# Side-chain swaps in an antibody Fv directed at a plant replication protein A subunit

A leucine at the very end of the target chain marked the binding site, closing a short hydrophobic tail beside a helix and several aromatic side chains. The target was the replication protein A 14 kDa subunit B-like protein from flowering plants (Mesangiospermae), and the binder was an antibody Fv.

Target sequence: MDTSSPSVFVNAELLRVHIGKKVRAVVHVIQSDGEITTGKSTDEHQLIVKGLPHVSLMSYVEVIGIAESDQSIRAETWTNFGNTFDTQSYNQVCQLANGEFKGLFL

Starting design: VH: EVQLVQSGAEVKKPGSSVKVSCKASGYTSPIFLTHWVRQAPGQGLEWIGEILSFVGRINYNQKFKDRATLTVDKSTSTAYMELSSLRSEDTAVYYCARLDLLGDESSFEFIWGQGTLVTVSS VL: DIQMTQSPSSVSASVGDRVTITCKASQGIDNGLAWYQQKPGKSPKLLIYAANNLQSGVPSRFSDSGSGTDFTLTISSLQPEDFATYFCQQYYIPPLTFGGGTKVEIK

Backbone model:
Amino acid sequence: MDTSSPSVFVNAELLRVHIGKKVRAVVHVIQSDGEITTGKSTDEHQLIVKGLPHVSLMSYVEVIGIAESDQSIRAETWTNFGNTFDTQSYNQVCQLANGEFKGLFL
Amino acid sequence: EVQLVQSGAEVKKPGSSVKVSCKASGYTSPIFLTHWVRQAPGQGLEWIGEILSFVGRINYNQKFKDRATLTVDKSTSTAYMELSSLRSEDTAVYYCARLDLLGDESSFEFIWGQGTLVTVSS
Amino acid sequence: DIQMTQSPSSVSASVGDRVTITCKASQGIDNGLAWYQQKPGKSPKLLIYAANNLQSGVPSRFSDSGSGTDFTLTISSLQPEDFATYFCQQYYIPPLTFGGGTKVEIK
Repeated sequence: MDTSSPSVFVNAELLRVHIGKKVRAVVHVIQSDGEITTGKSTDEHQLIVKGLPHVSLMSYVEVIGIAESDQSIRAETWTNFGNTFDTQSYNQVCQLANGEFKGLFL
Repeated sequence: EVQLVQSGAEVKKPGSSVKVSCKASGYTSPIFLTHWVRQAPGQGLEWIGEILSFVGRINYNQKFKDRATLTVDKSTSTAYMELSSLRSEDTAVYYCARLDLLGDESSFEFIWGQGTLVTVSS
Repeated sequence: DIQMTQSPSSVSASVGDRVTITCKASQGIDNGLAWYQQKPGKSPKLLIYAANNLQSGVPSRFSDSGSGTDFTLTISSLQPEDFATYFCQQYYIPPLTFGGGTKVEIK
């Protein structure tokens, strides 16, 4: 486990302030071709994930990677949560992780 | 009203392991961040690590990474801290502390358990 | 790791006195600082978070000033129930670290 480079919890709206940083996000997969995955972030905005292998459509996948743009992440590691996921709770964590309590969620 | 109740005091021999439980009673939110902290007799507080319940994210203090294991049982709202290869210097009161996310950005509840004395003696 | 240096290690004071406790971080921690009160045999109790936000139920005689590296907890008029040990804690970046504590005792 790499403890020298913590990932920041983000949704799509938060991605723009973390470009170049290691981030953690969940994508609800709409399209996946084995290199580019497109879907919705937990805030319902578009999220593009590069370097993620092919995953089943409608899966919720948490990716850890580098934010490349305000809409894209290059994946380093990932976890498939299947077809159900508590997106509201994840968004709450994203807000806390980018506010007064950010250190508790790094 | 939410309370954290920890398992009872334990006396252990060097080289053994201890597993401390921390159960929330009352209503709890679906996400909680549990911290584990210890306090040796007459000394200050030392952070062991944290676990975020619904995604299983765990951070350890590097000092404890090889010996500590944090787990959560969401169905019982119980967090666990296991410390292995115990030494006399591990004698301390072990606390769990939980930051409950109340779904309200302006309101957080930070609750401590009552502490669990672990005594390591030969 | 961020070291938290707390001073003084103890204070002797009377009811009604103003007590100040300082906490210095080894690097900037913005406002990621909390203060705790701990009485003998009890778990810590959160007083102040995010440097100057008073936790619900905590009397207004408790306050914090400072940011960055230098923080001060003030008890404006010491009450009998305030004799305890006080800790600062940074939560800006893991590992979370605590000050060594300040024991406030009756003069």

All structures and binding effects were computed with a model, and none was measured. Binder residues are labelled VH or VL and numbered sequentially along each chain, without an antibody numbering scheme. A script chose the swaps, and each trial was built on and compared with the best design so far.

## The target helix and the hydrophobic tail

Trial 1, VH F54W/I58F, was predicted to be deleterious and was not kept. VH Phe54, in CDR-H2, had rested against target Phe85, Ser89, Tyr90 and Val93, whereas VH Ile58 had made no consistent contact. The variant could not be placed reliably on the target. Tryptophan may have been too bulky for the helix surface, although the second swap could also have disturbed the loop.

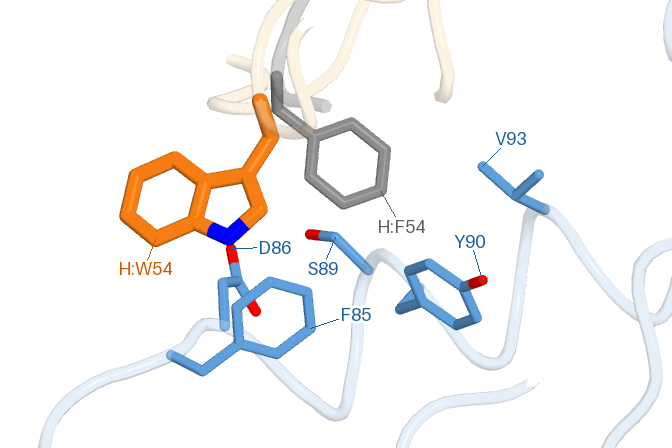
VH F54W, with the old side chain in gray, the new one in orange, and target Phe85, Ser89, Tyr90 and Val93 in blue. In every panel, a dashed line is a polar contact in that particular model; the text follows the consensus of the predictions, so the two can differ.

With VH F108M and VL P94A in trial 2, predicted affinity fell, and the pair was dropped. In CDR-H3, methionine still met target Phe101, as the phenylalanine had, but in CDR-L3 alanine only grazed target Leu106, against which the proline had packed. VL Tyr91 also lost target Phe101, and VH Arg57 lay close to the like charge of target Arg24. Thinner hydrophobic cover of the tail was a plausible cause.

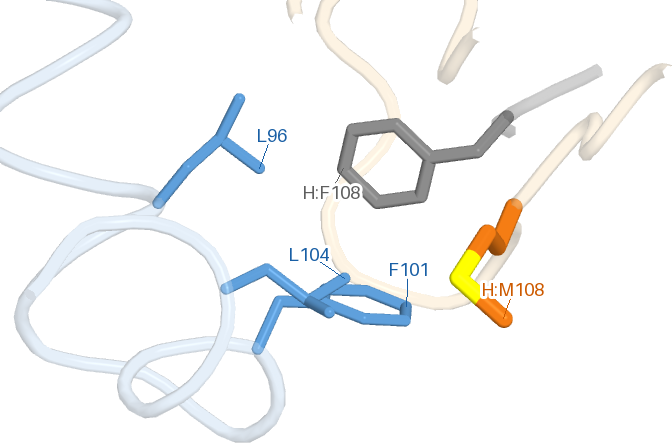
VH F108M beside target Leu96, Phe101 and Leu104.

Trial 3 combined VH I31L/N59I and was far inferior by the score, so it was discarded. VH Ile31, in CDR-H1, had touched target Ser89, and VH Asn59, in CDR-H2, had formed a hydrogen bond to the backbone of target Leu106. No dependable binding mode emerged for the variant. An isoleucine side chain cannot make that bond, which may explain the drop, but the swaps were not separated.

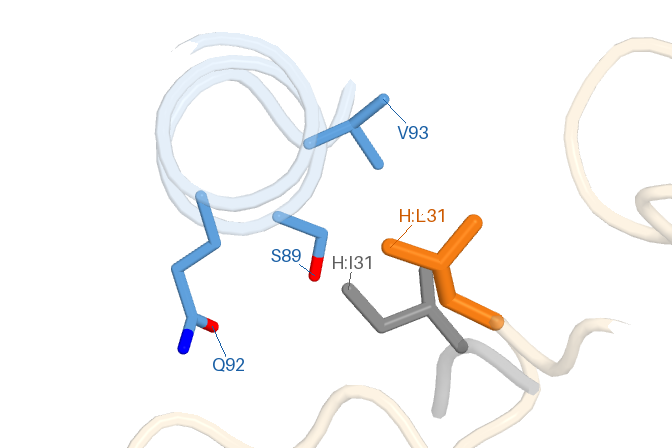
VH I31L beside target Ser89, Gln92 and Val93.

In trial 4, VH I31V/F54V was predicted to be neutral and was not adopted. VH Val31 maintained the contact with target Ser89, while VH Val54 kept target Ser89 and Tyr90 but gave up Phe85 and Val93. VL Tyr91 and Tyr92 lost target Phe101 and Lys102, respectively. The aromatic ring at VH 54 thus appeared dispensable despite its broad footprint.

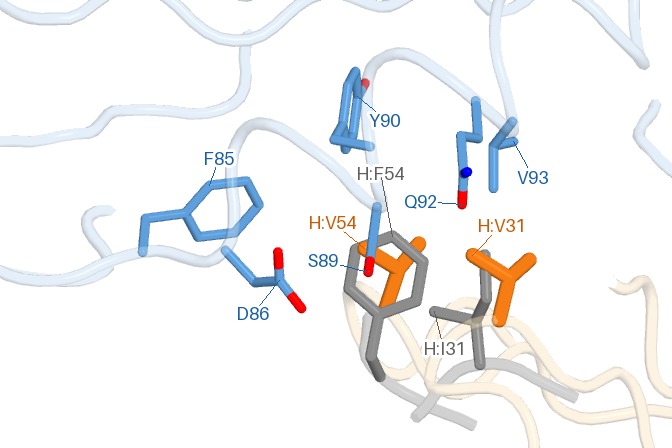
VH I31V/F54V with target Phe85, Ser89, Tyr90, Gln92 and Val93.

Trial 5, VH T28S, left predicted affinity essentially unchanged, and the starting design stayed in place. Neither threonine nor serine engaged the target consistently from this CDR-H1 position, so removing a methyl group probably mattered little.

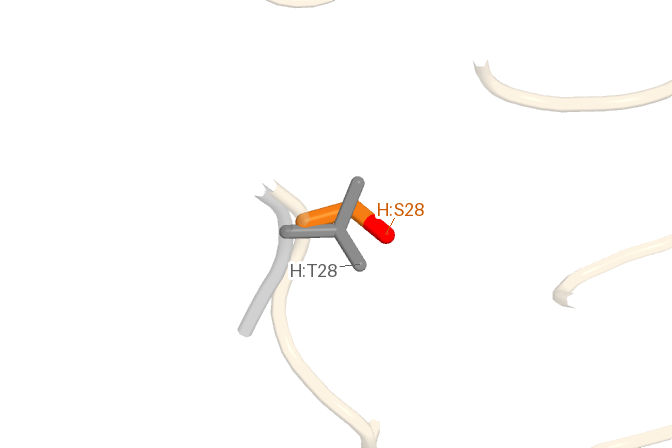
VH T28S, with no target residue near enough to be drawn.

## The backbone of the target's C terminus

When trial 6 introduced VH G103Q and VL Y91S, the modelled interaction got weaker, and neither swap was retained. VH 103 had no persistent contact before or after. VL Tyr91 had lain against target Phe101 and Leu104, whereas serine touched target Gly103 and hydrogen-bonded to its backbone. VH Leu99 replaced VH Leu33 against target Leu104, while VH Arg57 lost its packing and backbone bond with target Phe105 and lay near the charge of target Arg24. The new polar contact apparently did not make up for these losses.

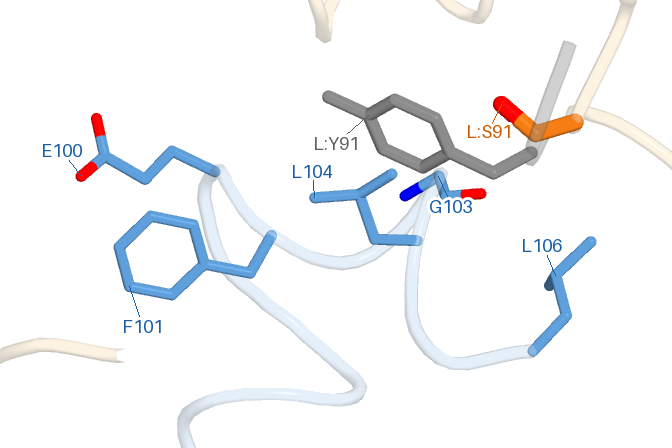
VL Y91S among target Glu100, Phe101, Gly103, Leu104 and Leu106.

The single swap of trial 7, VH N59R, was predicted to be strongly deleterious and was rejected. It removed the asparagine that had bonded to the backbone of target Leu106, and the model no longer settled on a clear complex. Arginine can also donate hydrogen bonds, but it is much longer and would have added a positive charge near VH Arg57. Together with trial 3, this suggested a need for a short polar side chain.

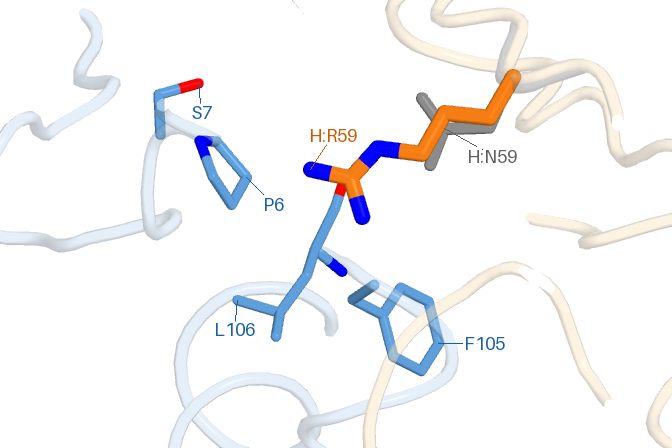
VH N59R, superimposed on the earlier design's pose, with target Pro6, Ser7, Phe105 and Leu106.

Trial 8, VH R57K/I58V, was inferior by the score and was set aside. VH Arg57 had packed against target Phe9, Arg24 and Phe105 and bonded to the backbone of both Phe105 and Leu106. Lysine preserved all of this except the interactions with target Phe105. VH 58 remained out of steady contact, and VL Tyr92 lost target Lys102. Since the charge was conserved, arginine's broad guanidinium group may have been what mattered, as it can bridge neighbouring backbone oxygens.

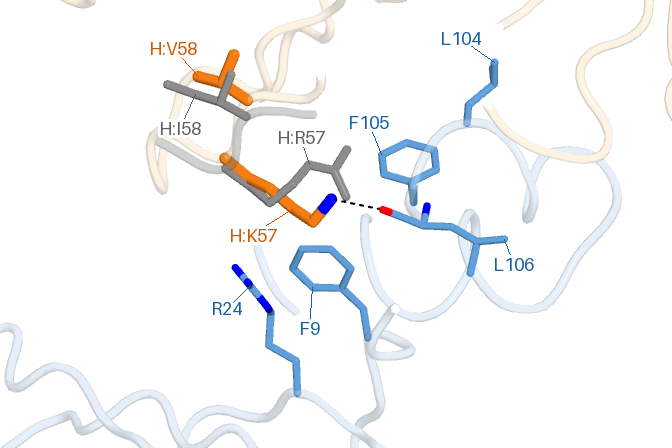
VH R57K/I58V with target Phe9, Arg24, Phe105 and Leu106.

## The helix face and the loop beyond it

Trial 9 paired VH F54V/S107T, and predicted affinity rose, making this the best design so far. As in trial 4, VH Val54 held target Ser89 and Tyr90 but not Phe85 or Val93. VH 107, in CDR-H3, had no stable contact as either residue, and packing was lost between VH Arg57 and target Phe105 and between VL Tyr92 and target Lys102. The contacts did not explain the gain, and neither swap could be credited alone.

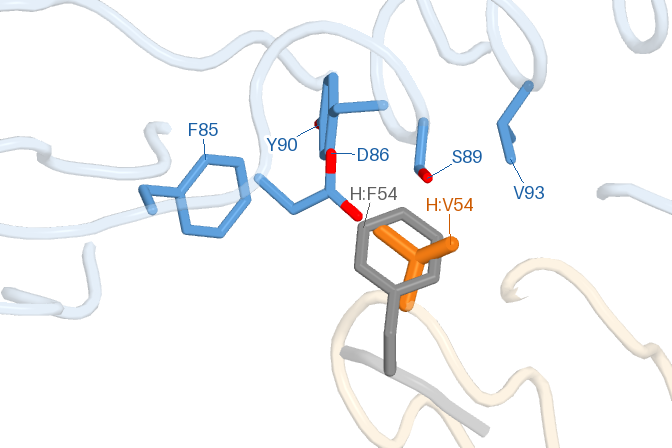
VH F54V against target Phe85, Ser89, Tyr90 and Val93.

In trial 10, VH S106N and VL N53R were predicted to be beneficial, and both were carried forward. VL Asn53, in CDR-L2, had been hydrogen-bonded to target Glu100, and arginine turned this into a salt bridge. VH 106 made no lasting contact in either form. Charge pairing with the acidic loop residue was therefore the likelier source of the gain.

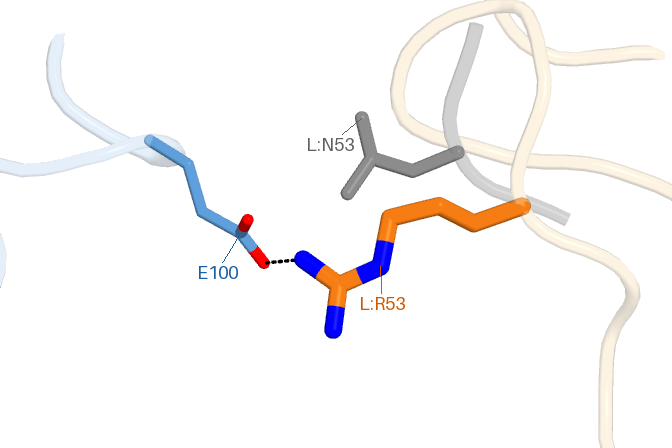
VL N53R and target Glu100.

Trial 11, VH I31N/L33Y with VL P94I, weakened the modelled interaction and was not kept. VH Ile31 had by then covered target Ser89, Gln92 and Val93, none of which asparagine held. VH 33 shifted from target Leu104 to Phe105, and VL 94 lost its faint contact with target Gly103 and Leu106. VH Phe32 picked up target Ser89 and Val93, and VL Tyr91 regained target Phe101. However, VH Asn59 lost its backbone bond and VH Leu101 left target Leu96, suggesting a rearrangement that cost more than it returned.

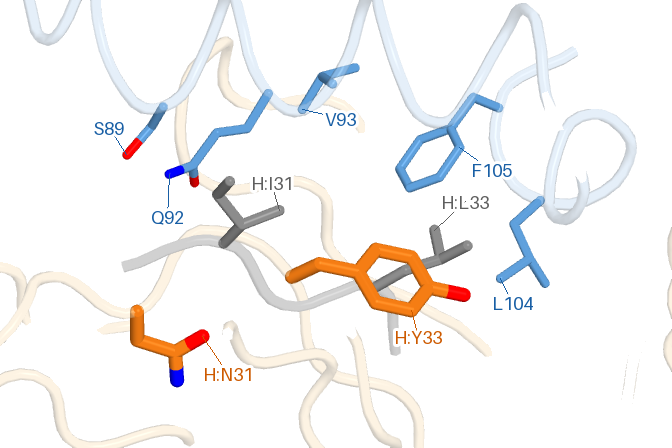
VH I31N/L33Y with target Ser89, Gln92, Val93, Leu104 and Phe105.

VH L101F, alone in trial 12, was superior by the score and was retained. Leucine at this CDR-H3 position had reached only target Leu96. Phenylalanine kept that contact and extended to target Phe101 and Phe105, while VH Asn106 also came against target Phe101. The gain belonged to this swap, probably because a larger, flat ring fitted well among the target's aromatic side chains.

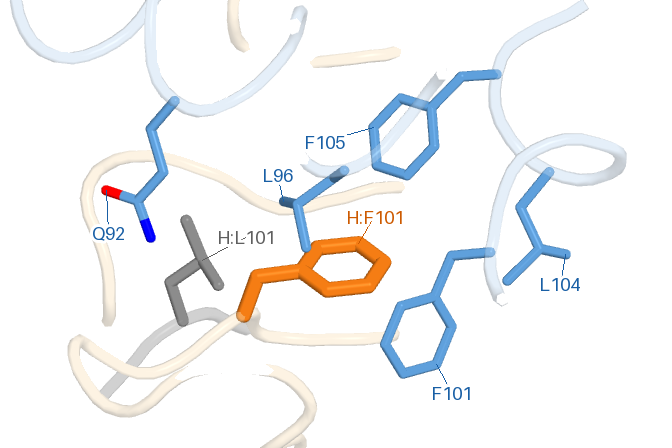
VH L101F among target Leu96, Phe101, Leu104 and Phe105.

## The surface around target Phe81 and Tyr90

With VH L33I/V55T and VL G32S in trial 13, the modelled interaction got stronger, and all three swaps were kept. VH Ile33 added target Phe105 to the Leu104 contact that leucine had made. VH Thr55 retained target Phe81 and Tyr90 but shed valine's contacts with Phe9, Glu62 and Phe85, and VL 32 formed no regular contact. VH Arg57 lost a backbone bond to target Leu104 and its packing against Phe105, and sat near the charge of target Arg24. Better cover of the tail by VH Ile33 may have outweighed these losses, but its effect was not isolated.

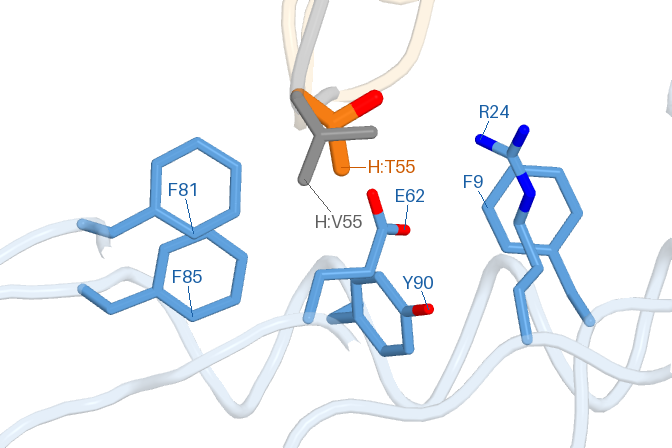
VH V55T with target Phe9, Glu62, Phe81, Phe85 and Tyr90.

Trial 14 introduced VH L52F/T55Y and VL I93L, and predicted affinity fell sharply, so the variant was discarded. VH Leu52 had spanned target Phe9 and Phe105, whereas phenylalanine reached only the latter. VH Tyr55 exchanged target Phe81 for Phe85 and bonded to the backbone of target Asp86 and Tyr90, but neighbouring VH Val54 lost target Ser89 and Tyr90. VL 93 still only brushed target Pro6 and Leu106, and VL Leu96 gained target Leu104. The added rings may have crowded CDR-H2 out of position despite the new hydrogen bonds.

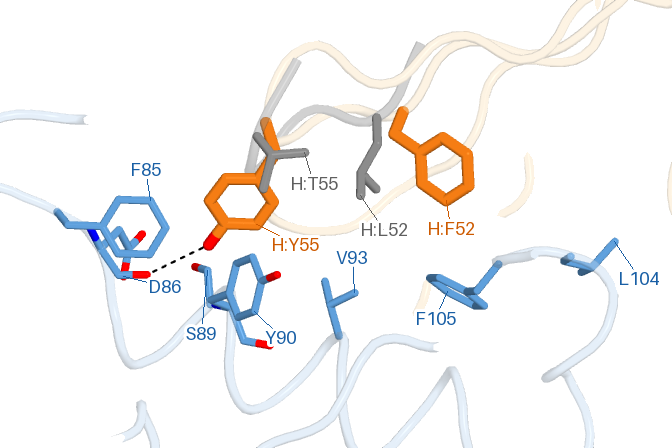
VH L52F/T55Y with target Phe85, Asp86, Ser89, Tyr90 and Phe105.

In trial 15, VH P30H/T55L was predicted to be deleterious and was dropped. VH Pro30 had skimmed target Asp86 and Ser89, and histidine skimmed only Ser89. VH Leu55 added target Glu62 and Phe85 to threonine's contacts, and the close approach of like charges at VH Arg57 disappeared. The contacts alone did not account for the decline, though leucine may have shielded the acidic target Glu62 from water, or losing proline may have loosened CDR-H1.

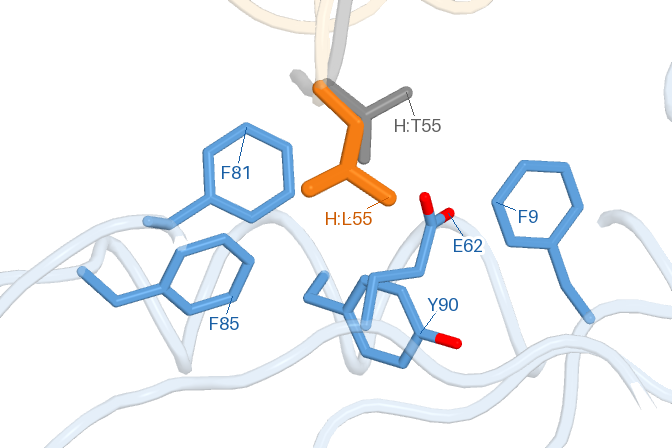
VH T55L with target Glu62, Phe81, Phe85 and Tyr90.

## The interface as a whole

The best design overall came from trial 13. It carried VH L33I/F54V/V55T/L101F/S106N/S107T and VL G32S/N53R, was far superior to the start by the score, and had a confidently predicted interface.

Final design: VH: EVQLVQSGAEVKKPGSSVKVSCKASGYTSPIFITHWVRQAPGQGLEWIGEILSVTGRINYNQKFKDRATLTVDKSTSTAYMELSSLRSEDTAVYYCARLDFLGDENTFEFIWGQGTLVTVSS VL: DIQMTQSPSSVSASVGDRVTITCKASQGIDNSLAWYQQKPGKSPKLLIYAANRLQSGVPSRFSDSGSGTDFTLTISSLQPEDFATYFCQQYYIPPLTFGGGTKVEIK

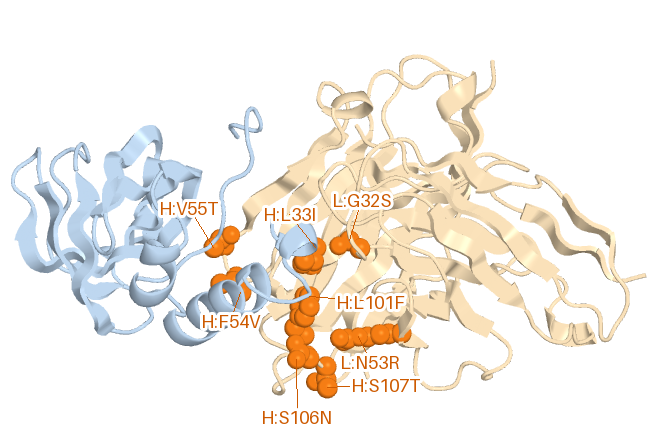
The whole final complex, with the target in pale blue, the binder in pale orange, and side chains that differ from the start as orange spheres.

The predictions favored a binder that surrounded the target's hydrophobic tail while hydrogen-bonding to its backbone. The clearest evidence, from single swaps, supported phenylalanine at VH 101, against target Leu96, Phe101 and Phe105, and asparagine at VH 59, bonded to target Leu106. Combined swaps pointed to arginine at VH 57 for the same backbone and arginine at VL 53 opposite target Glu100. They also supported aromatic rings at VH 108 and VL 91, an aliphatic residue at VH 33 and proline at VL 94.

Along the helix and the adjoining aromatic surface, the predictions favored modestly sized side chains: VH Ile31, Leu52, Val54 and Thr55. They argued against added bulk at VH 52, 54 or 55, against replacing VH Arg57 or Asn59, and against trading hydrophobic cover of the tail for a small polar residue. Extra contacts did not by themselves raise predicted affinity, and the one isolated gain from a larger ring came where CDR-H3 met the target's phenylalanines.